# Minibinder variants against a bacterial HigA antidote protein

The target is a bacterial HigA family addiction module antidote protein.

Target sequence: MKDLQDMVHGRKTRPAHPGEVISDILEDLEMTQTNFAEILGVSRRTVNEIIQGRRPVTVDMAIRIGKALGNGPQLWLNLQQKVDIWDAIQAHEEDYSKVTTIAS

Starting binder sequence: SSEVRRIALQFYELLKRKGAEKVSLSDIASIVKDRAARQGVTPEQFYFGMRIMLHLIRGAKTLEEVVYTFRRFLRLLRLMGAAEESEEDEEQ

All structures here are computed rather than measured, as is every verdict on whether a mutation strengthens, weakens or maintains binding.

## Round 1: L56R

L56R greatly improves predicted binding over the starting design and becomes the incumbent. Leu56, in binder helix 3, rests against target Asp28; arginine keeps that contact and adds a hydrogen bond to the backbone of target Glu27. Binder Arg72 also settles against both acids, and binder Ser86 meets target His9. A positive hydrogen-bond donor probably suits this acidic patch better than a hydrocarbon does.

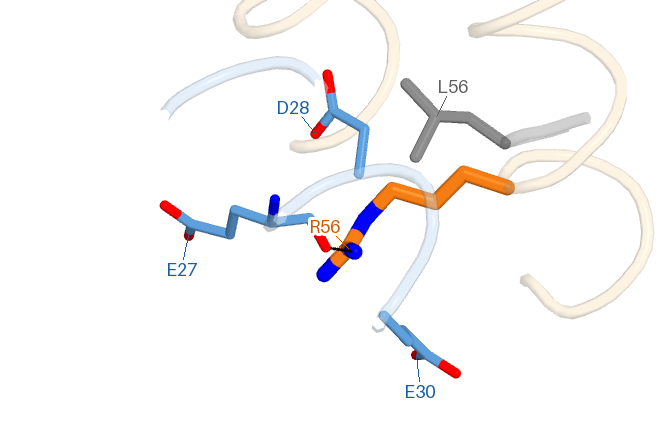
L56R beside target Glu27, Asp28 and Glu30, with the old side chain in gray, the new one in orange and target residues in blue. These views use one predicted model apiece and draw its polar contacts as dashes; only those that persist from model to model count as bonds in the text.

## Round 2: E85Y

With E85Y, predicted binding is essentially unchanged, and the incumbent stays. Glutamate and tyrosine alike only graze target Lys82 from this binder loop position, so neither seems to contribute much.

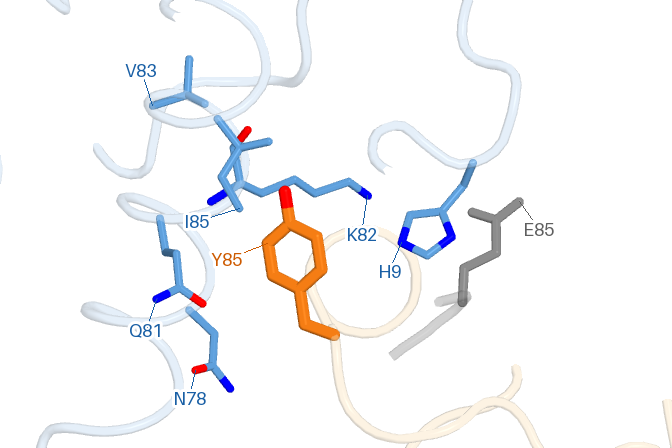
E85Y, with the old binder laid onto the new pose, near target His9, Asn78, Gln81 and Lys82.

## Round 3: F46R

F46R performs on a par with the incumbent in silico and is not kept. Although position 46 lies in binder helix 3, neither side chain makes lasting contact with the target. Binder Ser86 leaves target His9 at no apparent cost.

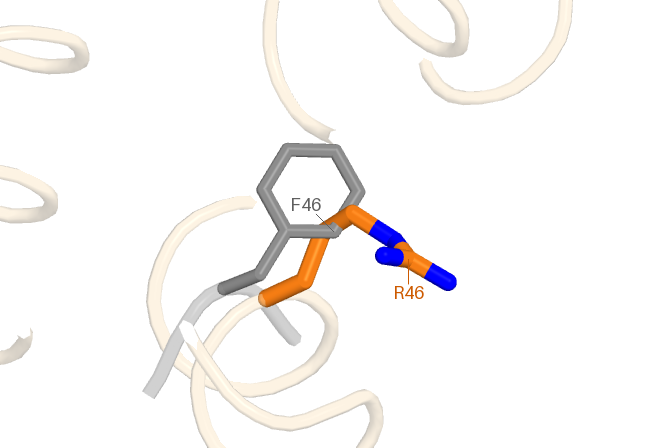
F46R, with no target residue near enough to draw.

## Round 4: H55Y/R72N

H55Y/R72N is predicted to bind worse and is dropped. Arg72, in binder helix 4, forms salt bridges with target Asp24, Glu27 and Asp28 and hydrogen-bonds to the Asp24 backbone, whereas asparagine offers only a hydrogen bond to Asp28. In helix 3, Tyr55 retains the histidine's contact with target Leu29, bonds to its backbone and also touches Asp28.

Elsewhere, the backbone of binder Ala83 gains a hydrogen bond to target Asn78, while binder Arg75 and Leu76 lose packing against target Asp24 and Ile25. The missing salt bridges are a plausible cause, but the mutations' effects cannot be separated here.

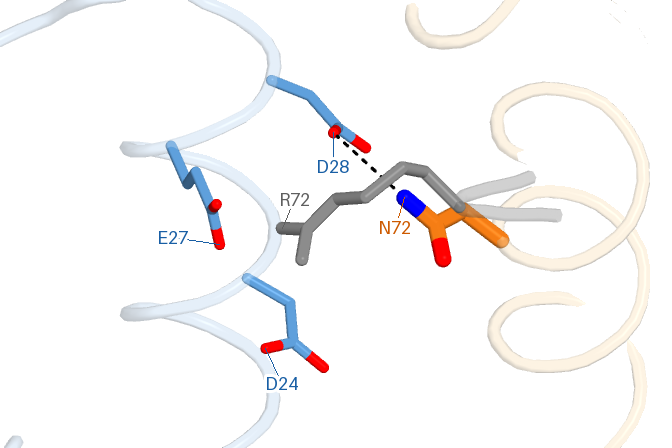
R72N beside target Asp24, Glu27 and Asp28.

## Round 5: F48S

F48S underperforms by a wide margin in silico and is discarded. Phe48, in binder helix 3, nestles against target Ile25, Leu69 and Asn71. The serine variant cannot be placed reliably on the target, so its contacts are unknown. A small polar group presumably cannot replace the ring on this largely hydrophobic surface.

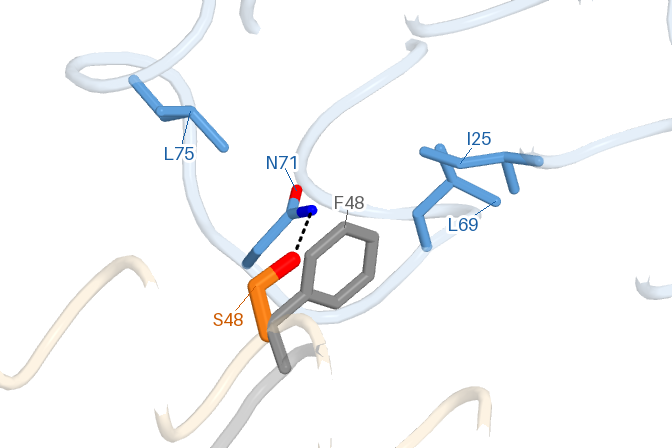
F48S with target Ile25, Leu69, Asn71 and Leu75.

## Round 6: R72A

R72A sharply reduces predicted binding, so the incumbent stands. Alanine has neither the charge nor the reach to pair with target Asp24, Glu27 and Asp28, and modelling yields no dependable arrangement of the complex. As a lone mutation, it suggests that binder Arg72 anchors the interface through these acids.

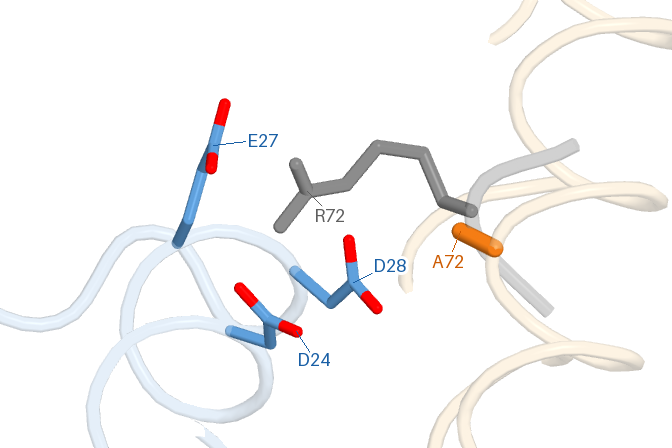
R72A with target Asp24, Glu27 and Asp28.

## Round 7: A82D

A82D outperforms the incumbent in silico and is carried forward with L56R. Ala82, in binder helix 4, hydrogen-bonds through its backbone to target Lys82. With aspartate, the backbone bond goes to target Arg11, and the side chain lies against Lys82 and forms salt bridges with both. This charge pairing appears to outweigh the loss of contacts from binder Glu84 to target Asn78 and from binder Ser86 to target His9.

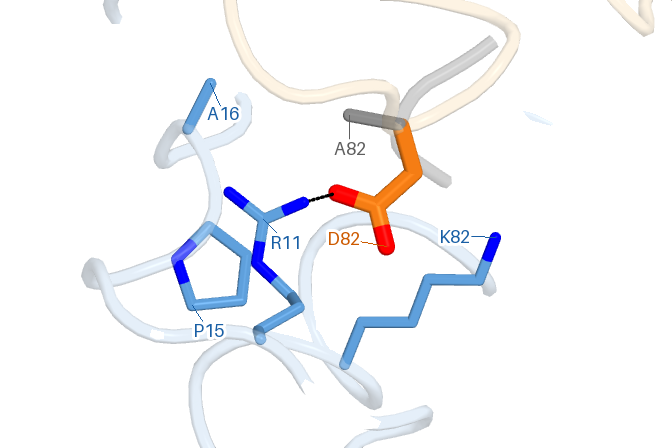
A82D among target Arg11, Pro15, Ala16 and Lys82.

## Round 8: A29L/H55R

For A29L/H55R, predicted binding is reduced, and neither mutation is kept. Position 29, in binder helix 2, has no stable target contact before or after, and binder Arg55 leans on target Leu29 as histidine does. The contacts do not explain the decline or show which mutation causes it.

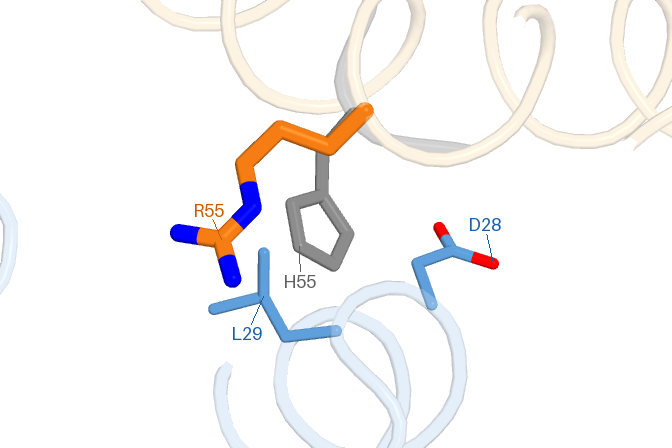
H55R next to target Asp28 and Leu29.

## Round 9: H55I

H55I is predicted to bind worse, so the binder keeps His55. Both side chains touch target Leu29, leaving the cause unclear. This isolated change does indicate that a more hydrophobic residue is not automatically a better partner for that leucine.

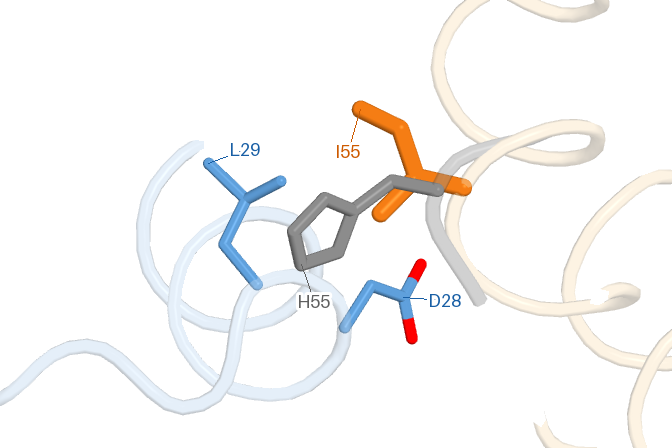
H55I next to target Asp28 and Leu29.

## Round 10: R56E

R56E underperforms in silico and is set aside. In the current incumbent, binder Arg56 has a salt bridge to target Asp28 as well as its bond to the Glu27 backbone. Glutamate loses both and puts a negative charge against Asp28, while several nearby contacts rearrange. Together with round 1, this points to a preference for positive charge here.

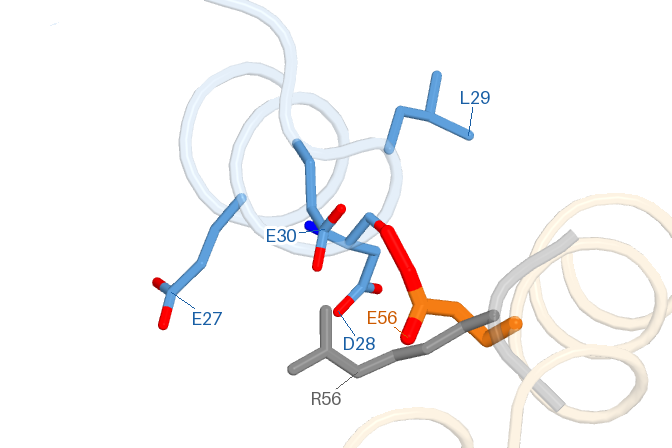
R56E facing target Glu27, Asp28, Leu29 and Glu30.

## Round 11: L79I/D82Q

L79I/D82Q leaves predicted binding about level, and the incumbent remains. In binder helix 4, Leu79 contacts target Glu20 and Val21, while isoleucine contacts Val21 and the target's own Leu79. Binder Gln82 gives up the salt bridges to target Arg11 and Lys82, making a backbone hydrogen bond to Lys82 instead. Gains elsewhere, including a salt bridge from binder Arg56 to target Glu27, may offset that loss.

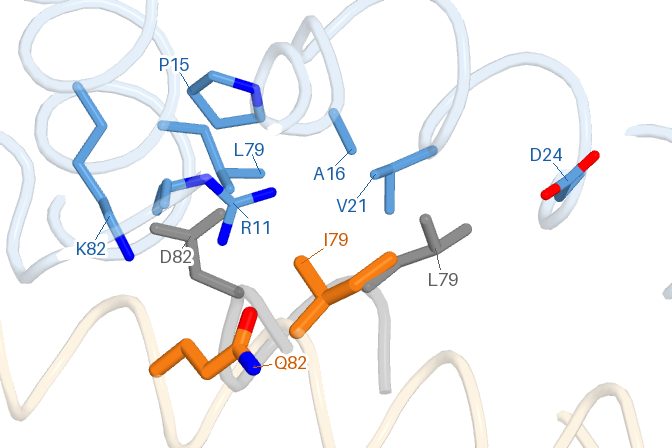
L79I/D82Q with target Arg11, Pro15, Ala16, Val21, Asp24, Leu79 and Lys82.

## Round 12: R51L/E84Q

R51L/E84Q is predicted to bind far worse and is not retained. Arg51, in binder helix 3, hydrogen-bonds to the backbone of target Leu69. Glu84, in the binder's loop, lies against target Arg11 and hydrogen-bonds to Lys12 and Thr13. Neither replacement holds a target contact, the binder shifts, and its Asp82 loses the salt bridge to target Arg11. Either mutation, or both, could be responsible.

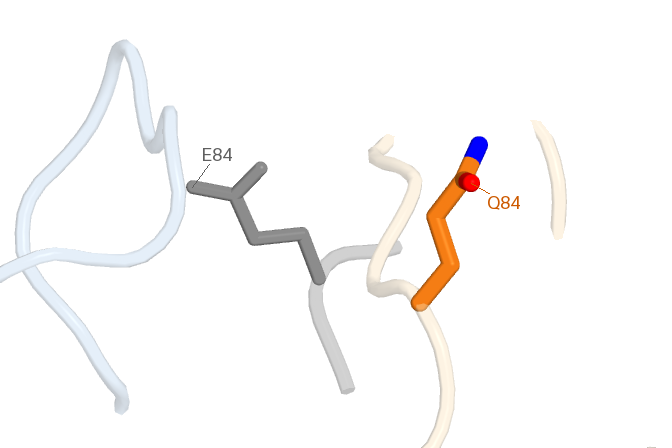
E84Q, with the old binder laid onto the new pose and no target residue near enough to draw.

## Round 13: R51F

R51F reduces predicted binding, and the incumbent holds. Phenylalanine's side chain cannot hydrogen-bond to the backbone of target Leu69 and finds no other lasting contact; binder Arg72 also loses its packing against target Glu27. The result suggests that the Arg51 bond matters in its own right.

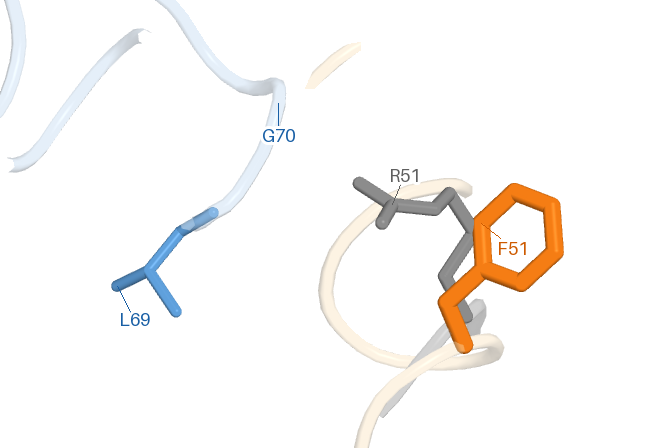
R51F near target Leu69 and Gly70.

## Round 14: R75S

R75S underperforms heavily in silico and is dropped. From binder helix 4, Arg75 forms salt bridges with target Glu20 and Asp24, while serine engages neither. Binder Arg56 also loses its bridge to target Asp28. New hydrogen bonds from binder Asp82 and Glu84 apparently cannot make up for the lost charge pairing.

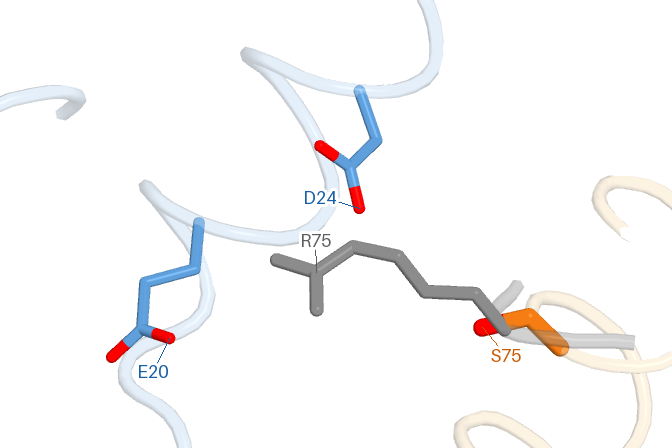
R75S opposite target Glu20 and Asp24.

## Round 15: L76F/E84I

With L76F/E84I, predicted binding is greatly reduced, and the pair is discarded. Leu76, in binder helix 4, sits against target Ile25, and phenylalanine reaches Val21 as well. Binder Ile84 loses the glutamate's contacts with target Arg11, Lys12 and Thr13, and the binder moves on the target.

Crowding by the ring or release of the loop could account for this. Round 12 also replaces Glu84 and shifts the pose, but neither round isolates that residue.

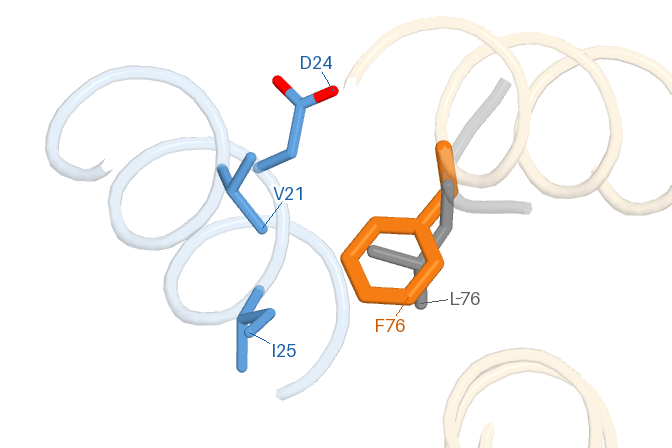
L76F against target Val21, Asp24 and Ile25.

## Round 16: G59K/L79K

G59K/L79K is predicted to bind far better, and both mutations join L56R/A82D in the incumbent. Gly59, in binder helix 3, has no regular partner, whereas lysine reaches a salt bridge with target Glu30. Binder Lys79 keeps the leucine's contact with target Val21, trades Glu20 for Ala16 and pairs with Asp24.

Binder Arg72 and Arg75 lose their bridges to target Asp24 and Glu20, respectively, and binder Tyr68 loses a hydrogen bond to target Glu27. Lysine may suit position 79 because its carbon chain covers nonpolar surface while its tip meets an acid, but the gain can be credited only to the pair.

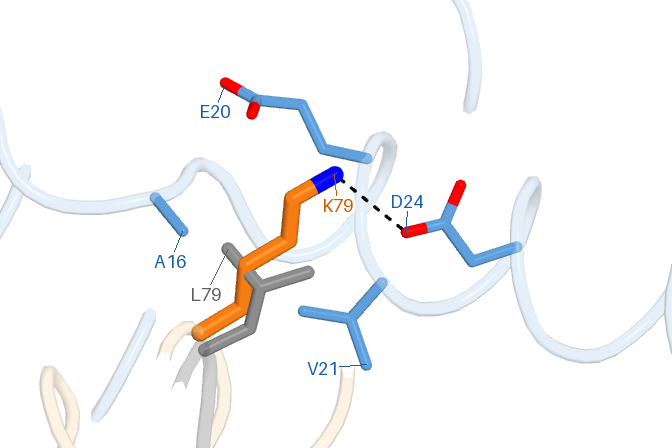
L79K among target Ala16, Glu20, Val21 and Asp24.

## Round 17: F48A

F48A falls far behind the incumbent in silico and is not kept. Binder Phe48 now contacts target Trp76 along with Ile25, Leu69 and Asn71, while alanine merely brushes Asn71. Binder Asp82 also lets go of target Arg11, Pro15 and Ala16 and pairs with Lys82. As with serine, the likely problem is too little bulk to fill the hydrophobic site.

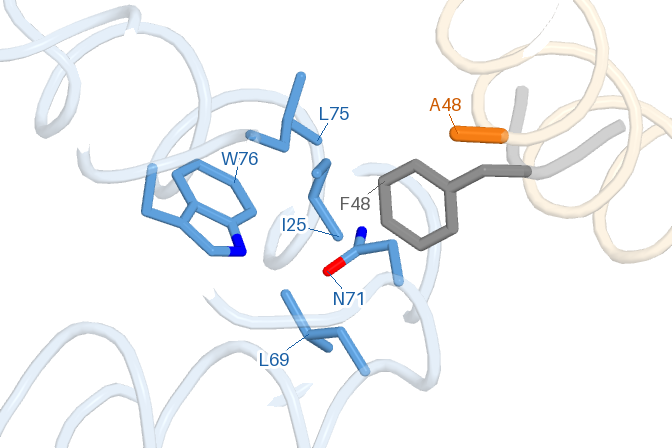
F48A with target Ile25, Leu69, Asn71, Leu75 and Trp76.

## Round 18: E87L

E87L makes no appreciable difference to predicted binding, so the incumbent stays. Glu87, in the binder's terminal loop, only skims target Gly10, and leucine has no persistent contact, so there seems little to gain or lose.

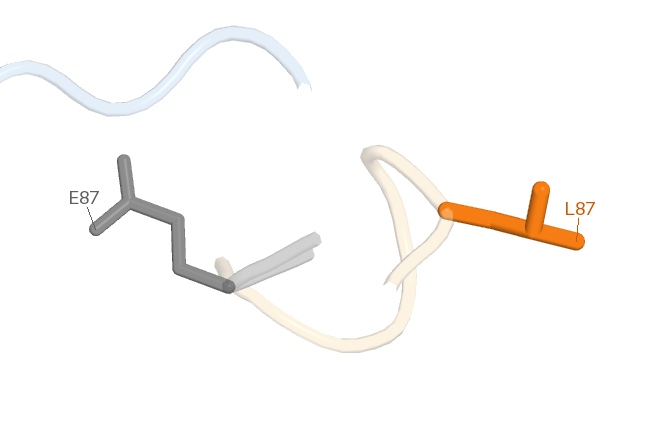
E87L, with the old binder laid onto the new pose and no target residue within drawing range.

## The final design

The best design overall is L56R/G59K/L79K/A82D. It is predicted to bind far better than the start, and its interface is modelled with confidence.

Final binder sequence: SSEVRRIALQFYELLKRKGAEKVSLSDIASIVKDRAARQGVTPEQFYFGMRIMLHRIRKAKTLEEVVYTFRRFLRLLRKMGDAEESEEDEEQ

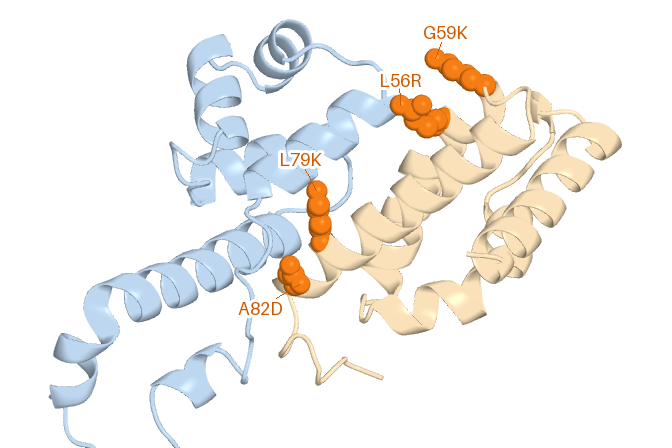
The whole final complex, with the target in pale blue, the binder in pale orange and side chains that differ from the start as orange spheres.

## What this target wants from a binder

The predictions favor long, positive side chains along the target's acidic stretch. In the final model, binder Arg75 and Lys79 pair with target Asp24, binder Arg72 with target Glu27 and Asp28, binder Arg56 with target Asp28, and binder Lys59 with target Glu30. Near target Arg11 the preferred charge appears to reverse, with aspartate favored over alanine at binder position 82.

They also favor a large hydrophobic residue at binder position 48, where phenylalanine meets target Ile25, Leu69, Asn71 and Trp76. Binder Ile52, His55, Leu76, Met80 and Ala83 supply further packing, and binder Arg51 donates a hydrogen bond to the target backbone at Leu69.

On the binder, the predictions argue against small residues at 48, 72 and 75, an acid at 56, a nonpolar residue at 51 and isoleucine at 55. Enlarging Leu76 or replacing Glu84 is suspect, though only on the evidence of paired mutations. The substitutions tried at 46, 85 and 87, which scarcely engage the target, make little computed difference.